The target is an HMA domain-containing protein from Camelineae.

Target sequence: MQGETVKFKMDVSDQNIKREAMRVVWMFSGVIMVDVEELGIVKVKGIFDKIEMRIKLQEIDNSVDIIIPVPEHEHSFLIPPKLKFPFKALNVRLIRDAMEVIWEFPGVTSVEVNKDDVQLEVNDGDFDKIAMAAKLKDIDENVSVGIKAGPDDVQTPDNGTS

Starting nanobody, numbered sequentially along the chain: QVQLVESGGGLVQAGGSLRLSCAASGFIFFLNNMGWYRQAPGKQRELVAAINAEDSTNYADFVKGRFTISRGNAKNTVYLQMNSLSVEDTAVYYCATLAERGYGTYYAAYWGQGTQVTVSS

The predicted pose of the binder on its target:
Amino acid sequence: MQGETVKFKMDVSDQNIKREAMRVVWMFSGVIMVDVEELGIVKVKGIFDKIEMRIKLQEIDNSVDIIIPVPEHEHSFLIPPKLKFPFKALNVRLIRDAMEVIWEFPGVTSVEVNKDDVQLEVNDGDFDKIAMAAKLKDIDENVSVGIKAGPDDVQTPDNGTS
Amino acid sequence: QVQLVESGGGLVQAGGSLRLSCAASGFIFFLNNMGWYRQAPGKQRELVAAINAEDSTNYADFVKGRFTISRGNAKNTVYLQMNSLSVEDTAVYYCATLAERGYGTYYAAYWGQGTQVTVSS
Repeated sequence: MQGETVKFKMDVSDQNIKREAMRVVWMFSGVIMVDVEELGIVKVKGIFDKIEMRIKLQEIDNSVDIIIPVPEHEHSFLIPPKLKFPFKALNVRLIRDAMEVIWEFPGVTSVEVNKDDVQLEVNDGDFDKIAMAAKLKDIDENVSVGIKAGPDDVQTPDNGTS
Repeated sequence: QVQLVESGGGLVQAGGSLRLSCAASGFIFFLNNMGWYRQAPGKQRELVAAINAEDSTNYADFVKGRFTISRGNAKNTVYLQMNSLSVEDTAVYYCATLAERGYGTYYAAYWGQGTQVTVSS
């Protein structure tokens, strides 16, 4: 497992609070997964300074604290469906911009970076998936996001002149 | 799981150059900050250079433009180019994954085994 999984006690049921919390969390470049399905918990996985993250989250909600994690020994026996947004390439700036889009949708509860498949994975929740895909496509005009069937939408402008 | 393997150390005359490499595995390399530290005998380990996930760099004052940190994300490797070496640069050099604490302060989360650099006069 890459890094550790840290649980923060934080109520993100308010969409404005959730958006601000996710802005903080995803600014930590080593983060690879965030999950807020458990009420009152923000679960973060990656390589990051959890003390510094707690401090930053406390600027939003001063009651935030780190919960001593229990060993993860059982996940859901069902693998929940995920929306997959493939990209041509991933970098930290593109991921940060993508997270600003994704976490604006209130039904989002889980997002993960999949480097091997070069994609972002989002829970299949109650939100406008077509709108999300369209906004993600606007972030990097050189990448394809998961609603396209293939690389058939490349337009070459007139021959490039220097 | 996280592994950092340094190479490229050795003996070099003062004024010479060396290039250190650190091969990384067991984590998503391009998302992580990386750094080089050094430890001379009887001294504490000190930061030499850091490079964040956006390729922004930070150097200790003693580097004085002689060293350059870089990264090759396709090769999961971080480098330290060391020029104009002096005897004071003799140390074991360590690669590390870093978490930024603010204003040039770093928390080293994982360490390599180190590679010896010896500068002869």

Nothing was measured in the lab: the structures are predictions, and each effect was judged by how a model scored the interface.

## Variant 1: L31Y

The CDR1 swap L31Y ranked far lower than the starting design. Leu31 had rested against target Val92, while its backbone hydrogen-bonded to target Ser29 and Gly30. With tyrosine, the model found no reliable pose. A backbone held so close to the target probably leaves little room for a large aromatic ring.

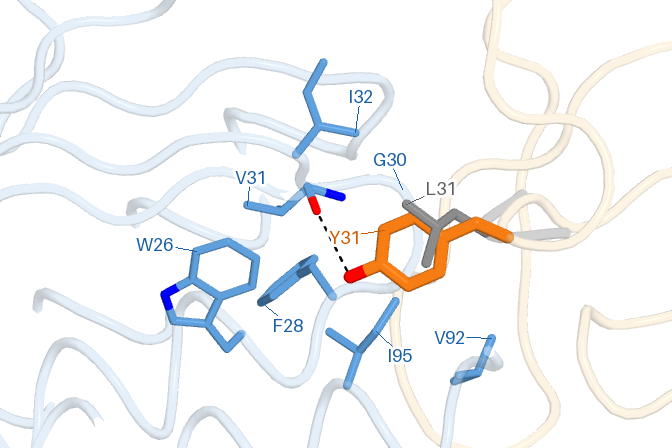
L31Y near target Gly30, Val92 and Ile95, with the old side chain gray, the new one orange and target residues blue. Throughout, dashed lines are the polar contacts of just the one model drawn; the text counts only contacts that most of the models share.

## Variant 2: I28F

With I28F, also in CDR1, computed binding went down sharply. Ile28 had nestled among target Gln2, Ile32 and Lys115, with a backbone hydrogen bond to Gln2. The variant could not be placed with confidence. Both side chains are hydrophobic, so size or shape was the likelier problem.

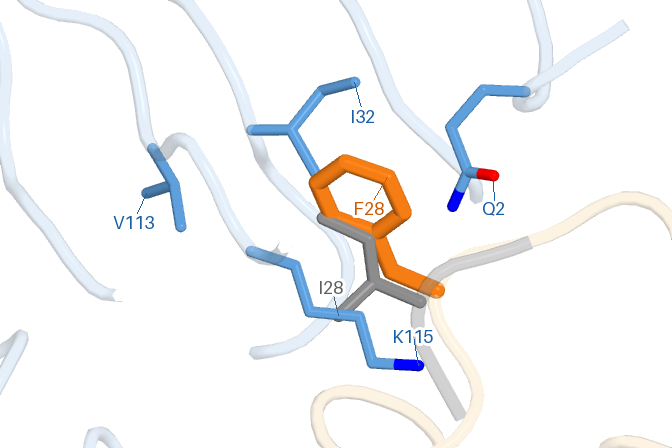
I28F among target Gln2, Ile32, Val113 and Lys115.

## Variant 3: E54Q and Y110Q

Pairing E54Q in CDR2 with Y110Q in CDR3 greatly reduced predicted binding. Glu54 had formed salt bridges with target Arg93 and Arg96, and Tyr110 had lain against target Ile47. The glutamines removed a negative charge and an aromatic surface, and no convincing complex emerged. This variant alone could not separate the two effects.

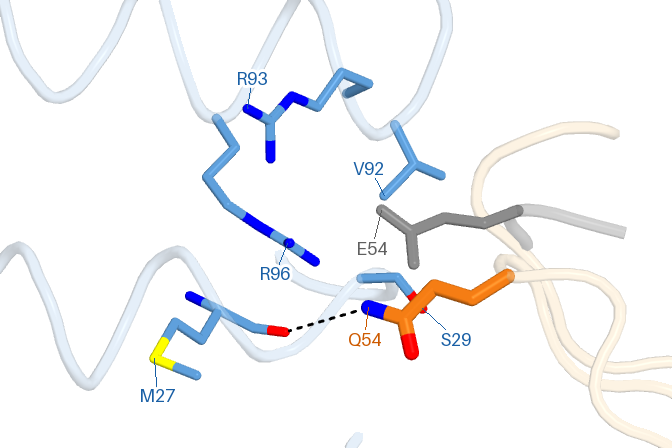
E54Q beside target Val92, Arg93 and Arg96.

## Variant 4: S56R

Predicted binding was essentially unchanged by S56R in CDR2. Neither serine nor arginine kept a consistent contact with the target, which may explain why a longer, charged side chain was tolerated. The starting design remained the incumbent.

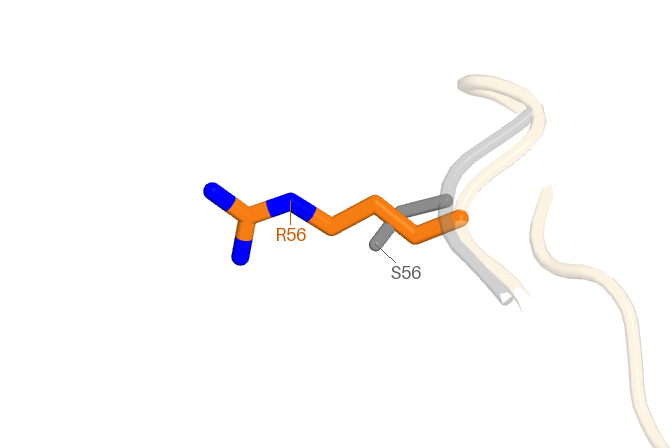
S56R, with no target residue near enough to draw.

## Variant 5: E54Q

On its own, E54Q was far inferior by the score, and its pose was uncertain. Glutamine is about the size of glutamate and can still hydrogen-bond, but it cannot form salt bridges with Arg93 and Arg96 on the target's helix. That points to the charge as the important feature. Since this swap alone was enough for a large drop, the effect of Y110Q remained unknown.

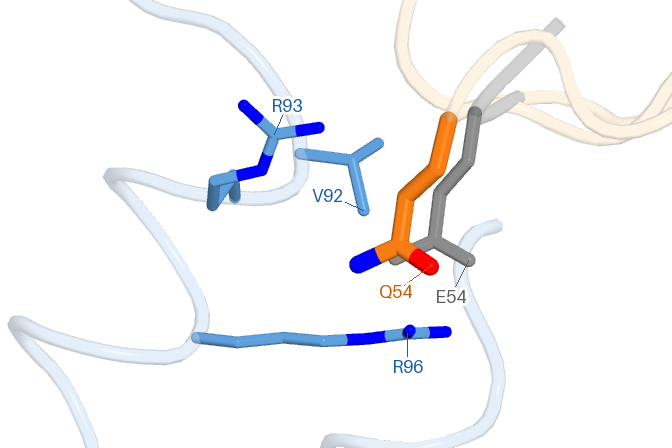
E54Q facing target Arg93 and Arg96, with Val92 nearby.

## Variant 6: L31Y and R101N

L31Y combined with the CDR3 swap R101N underperformed badly in silico. Asparagine could not replace the salt bridge from Arg101 to target Asp49, and the model settled on no clear pose. However, L31Y had already been damaging alone, so the result said little about position 101.

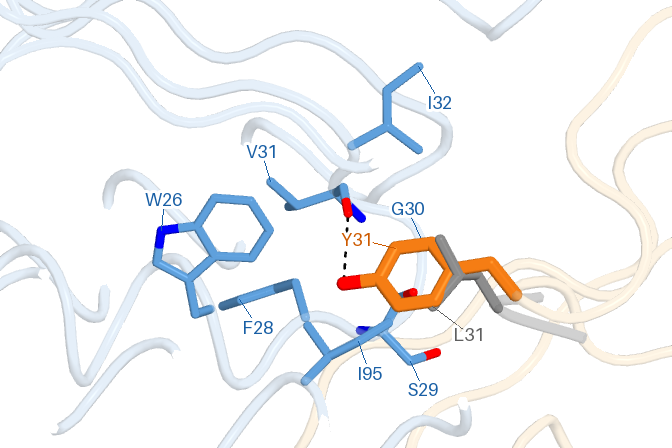
L31Y near target Ser29, Gly30, Val31 and Ile32.

## Variant 7: I28H

I28H ranked lower than the incumbent, though the drop was smaller than with phenylalanine. Histidine put a polar ring where isoleucine had met target Ile32 and Lys115. There was no trustworthy pose to inspect, but both swaps suggested that this site prefers an aliphatic side chain to a ring.

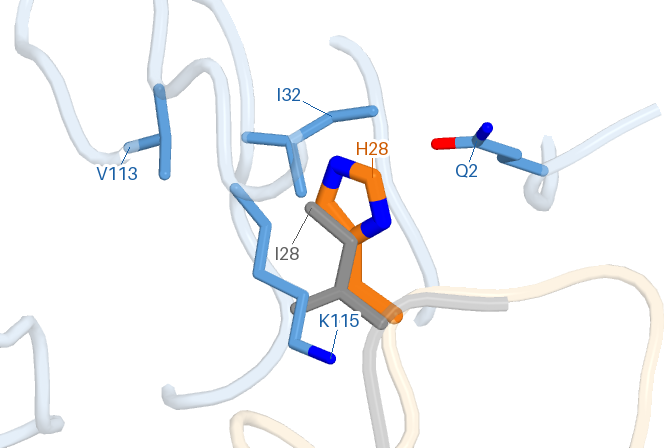
I28H surrounded by target Gln2, Ile32, Val113 and Lys115.

## Variant 8: S56R and A99V

S56R together with A99V in CDR3 improved predicted binding, and both were carried into the new incumbent. Arg56 again had no lasting contact, while Val99 touched target Phe48 and Asp49, as alanine had. Because S56R alone had been neutral, A99V was the likely source of the gain. Its extra methyl groups may fill the space against this target loop more snugly.

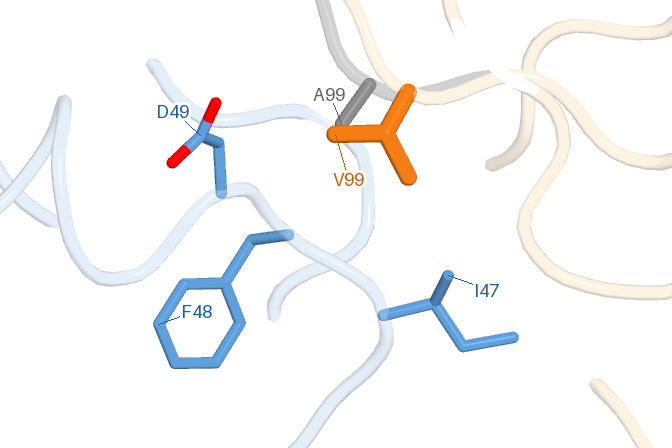
A99V against target Ile47, Phe48 and Asp49.

## Variant 9: F30L and N33H

The CDR1 pair F30L and N33H was inferior by the score to the new incumbent. Phe30 had spanned target Leu90, Asn91 and Ile95, whereas leucine no longer reached Ile95. His33 hydrogen-bonded to target Ser29, which Asn33 only grazed in the incumbent. The lost hydrophobic contact may have outweighed that bond, but neither swap was tested alone.

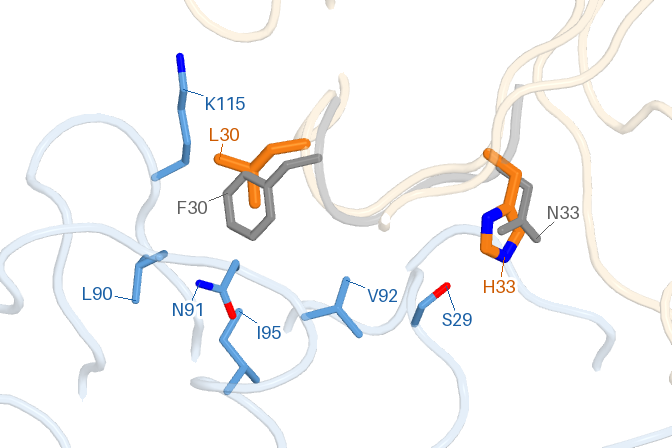
F30L and N33H with target Ser29, Leu90, Asn91 and Ile95.

## Variant 10: N33D

N33D sent computed binding steeply down. Asn33 had only brushed target Ser29, and the aspartate variant had no dependable pose, so the contacts do not explain the size of the loss. One possibility is the cost of partly burying a charge without a partner.

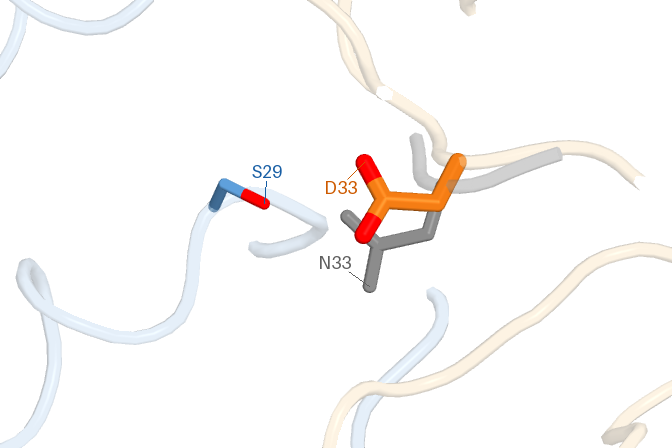
N33D next to target Ser29.

## Variant 11: I28L and F30P

A variant carrying I28L and F30P in CDR1 underperformed the incumbent in silico. Leu28 kept the contacts with target Ile32, Val113 and Lys115, and met target Gln2 through a backbone hydrogen bond instead of packing. Pro30 lost target Asn91 and Ile95 and scarcely reached Leu90, although binder Leu31 picked up Asn91. Losing the phenyl ring is a plausible cause, and proline also restricts the backbone, but I28L could have contributed.

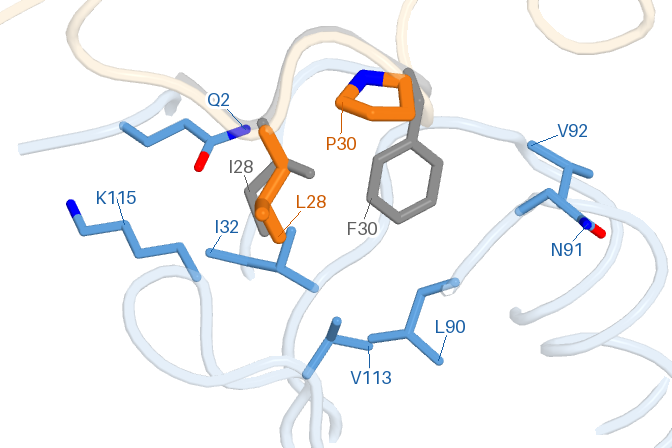
I28L and F30P near target Gln2, Ile32, Leu90 and Val113.

## Variant 12: R101L

Predicted binding was strongly reduced by R101L in CDR3, which left the model unsure of the pose. In the incumbent, Arg101 made only marginal contact with target Asp49, too little to explain the result. Its positive charge may still have complemented the acidic patch of target Asp49 and Glu52.

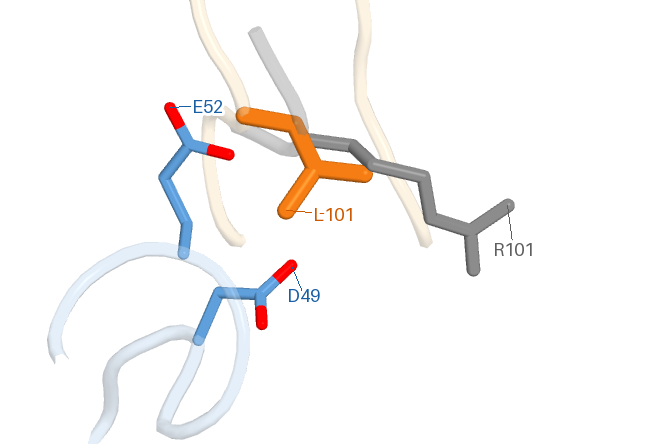
R101L laid onto the earlier design's pose, near target Asp49 and Glu52.

## Variant 13: L31D

L31D ranked far lower than the incumbent. The backbone of Leu31 had been hydrogen-bonded to target Ser29 and Gly30, and no credible arrangement was found with aspartate. A carboxylate probably suits the target's nearby valines and isoleucine poorly. Taken with L31Y, this suggested a need for a nonpolar residue of moderate size.

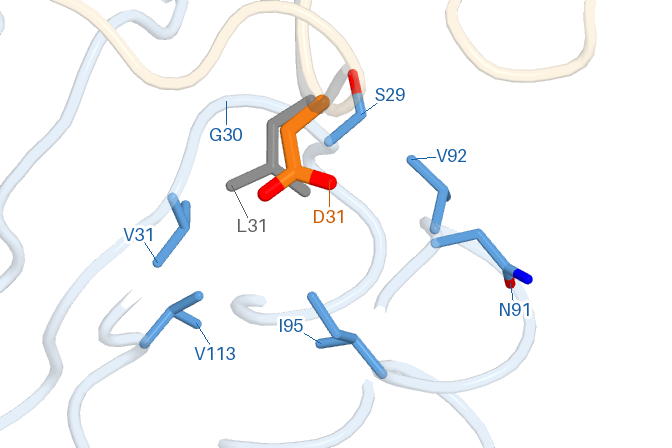
L31D laid onto the earlier design's pose, among target Gly30, Val92, Ile95 and Val113.

## Variant 14: E100S

With E100S in CDR3, computed binding went up, and this variant became the incumbent. Both glutamate and serine only skimmed target Asp49, but contacts shifted elsewhere. Binder Phe30 gained target Val92, binder Leu31 gained target Val113, and framework Asn73 hydrogen-bonded to the backbone of target Leu90.

In exchange, binder Phe27 lost target Ile47, Leu31 lost its hydrogen bond to target Ser29, and Glu54 lost its salt bridge to target Arg93. Removing a negative charge near Asp49 may have eased repulsion and let the nanobody settle differently.

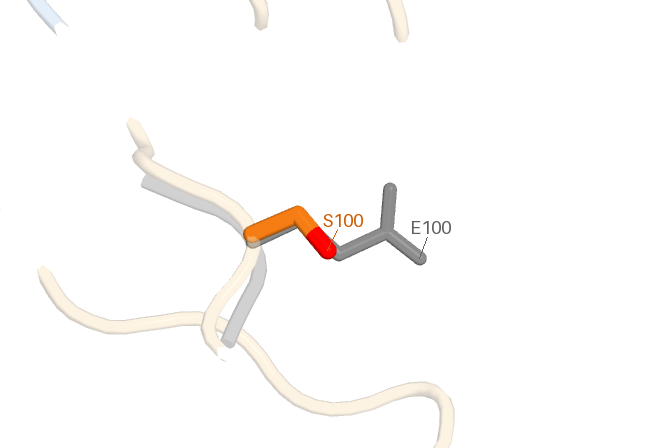
E100S, with no target residue close enough to be shown.

## Variant 15: F27V and A53Y

F27V in CDR1 plus A53Y in CDR2 proved far inferior by the score. Val27 still touched target Gln2. Tyr53 kept alanine's contact with target Val92, reached target Ser29 and hydrogen-bonded to target Arg96.

Meanwhile, binder Leu31 regained its bond to target Ser29 but lost its backbone pairing with Gly30, and both Phe30 and Leu31 came off target Val92. The tyrosine may have crowded CDR1 out of place, though a cost from F27V could not be excluded.

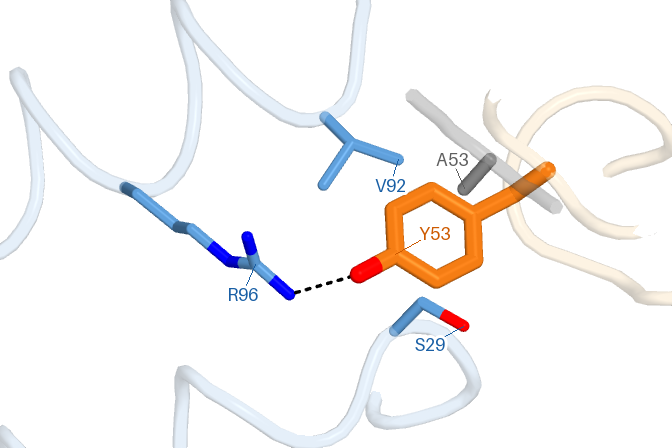
A53Y beside target Ser29, Val92 and Arg96.

## The final design and what the predictions favor

The best design was variant 14, carrying S56R, A99V and E100S. It ranked far higher than the start, and its predicted interface was moderately confident.

Final sequence: QVQLVESGGGLVQAGGSLRLSCAASGFIFFLNNMGWYRQAPGKQRELVAAINAEDRTNYADFVKGRFTISRGNAKNTVYLQMNSLSVEDTAVYYCATLVSRGYGTYYAAYWGQGTQVTVSS

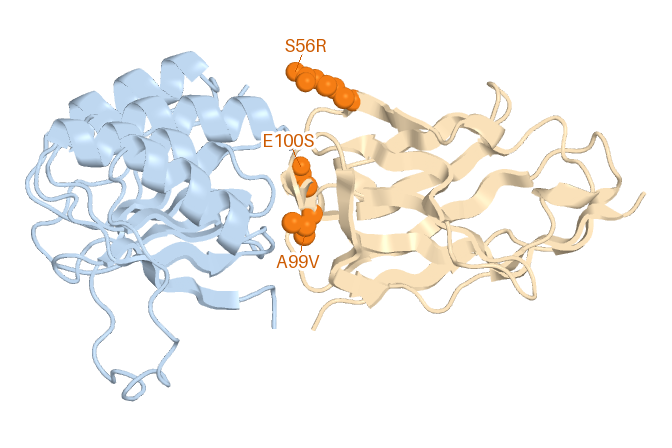
The final complex, with the target pale blue, the binder pale orange and the side chains changed by S56R, A99V and E100S as orange spheres.

The predictions favor a hydrophobic CDR1 that fits closely: aliphatic Ile28 against target Ile32, Val113 and Lys115, aromatic Phe30 reaching from target Leu90 to Ile95, and Leu31 against target Val92 with its backbone paired to target Gly30. In CDR2, they favor a negative charge at 54 facing target Arg96, and possibly a small residue at 53, while 56 accepted either serine or arginine. In CDR3, near target Phe48 and Asp49, they favor valine at 99, a small neutral residue at 100 and arginine at 101.

The swaps to avoid, by these predictions, are rings at 28, tyrosine or aspartate at 31, aspartate at 33, and loss of charge at 54 or 101. New contacts also deserve caution when they come at the expense of CDR1 packing.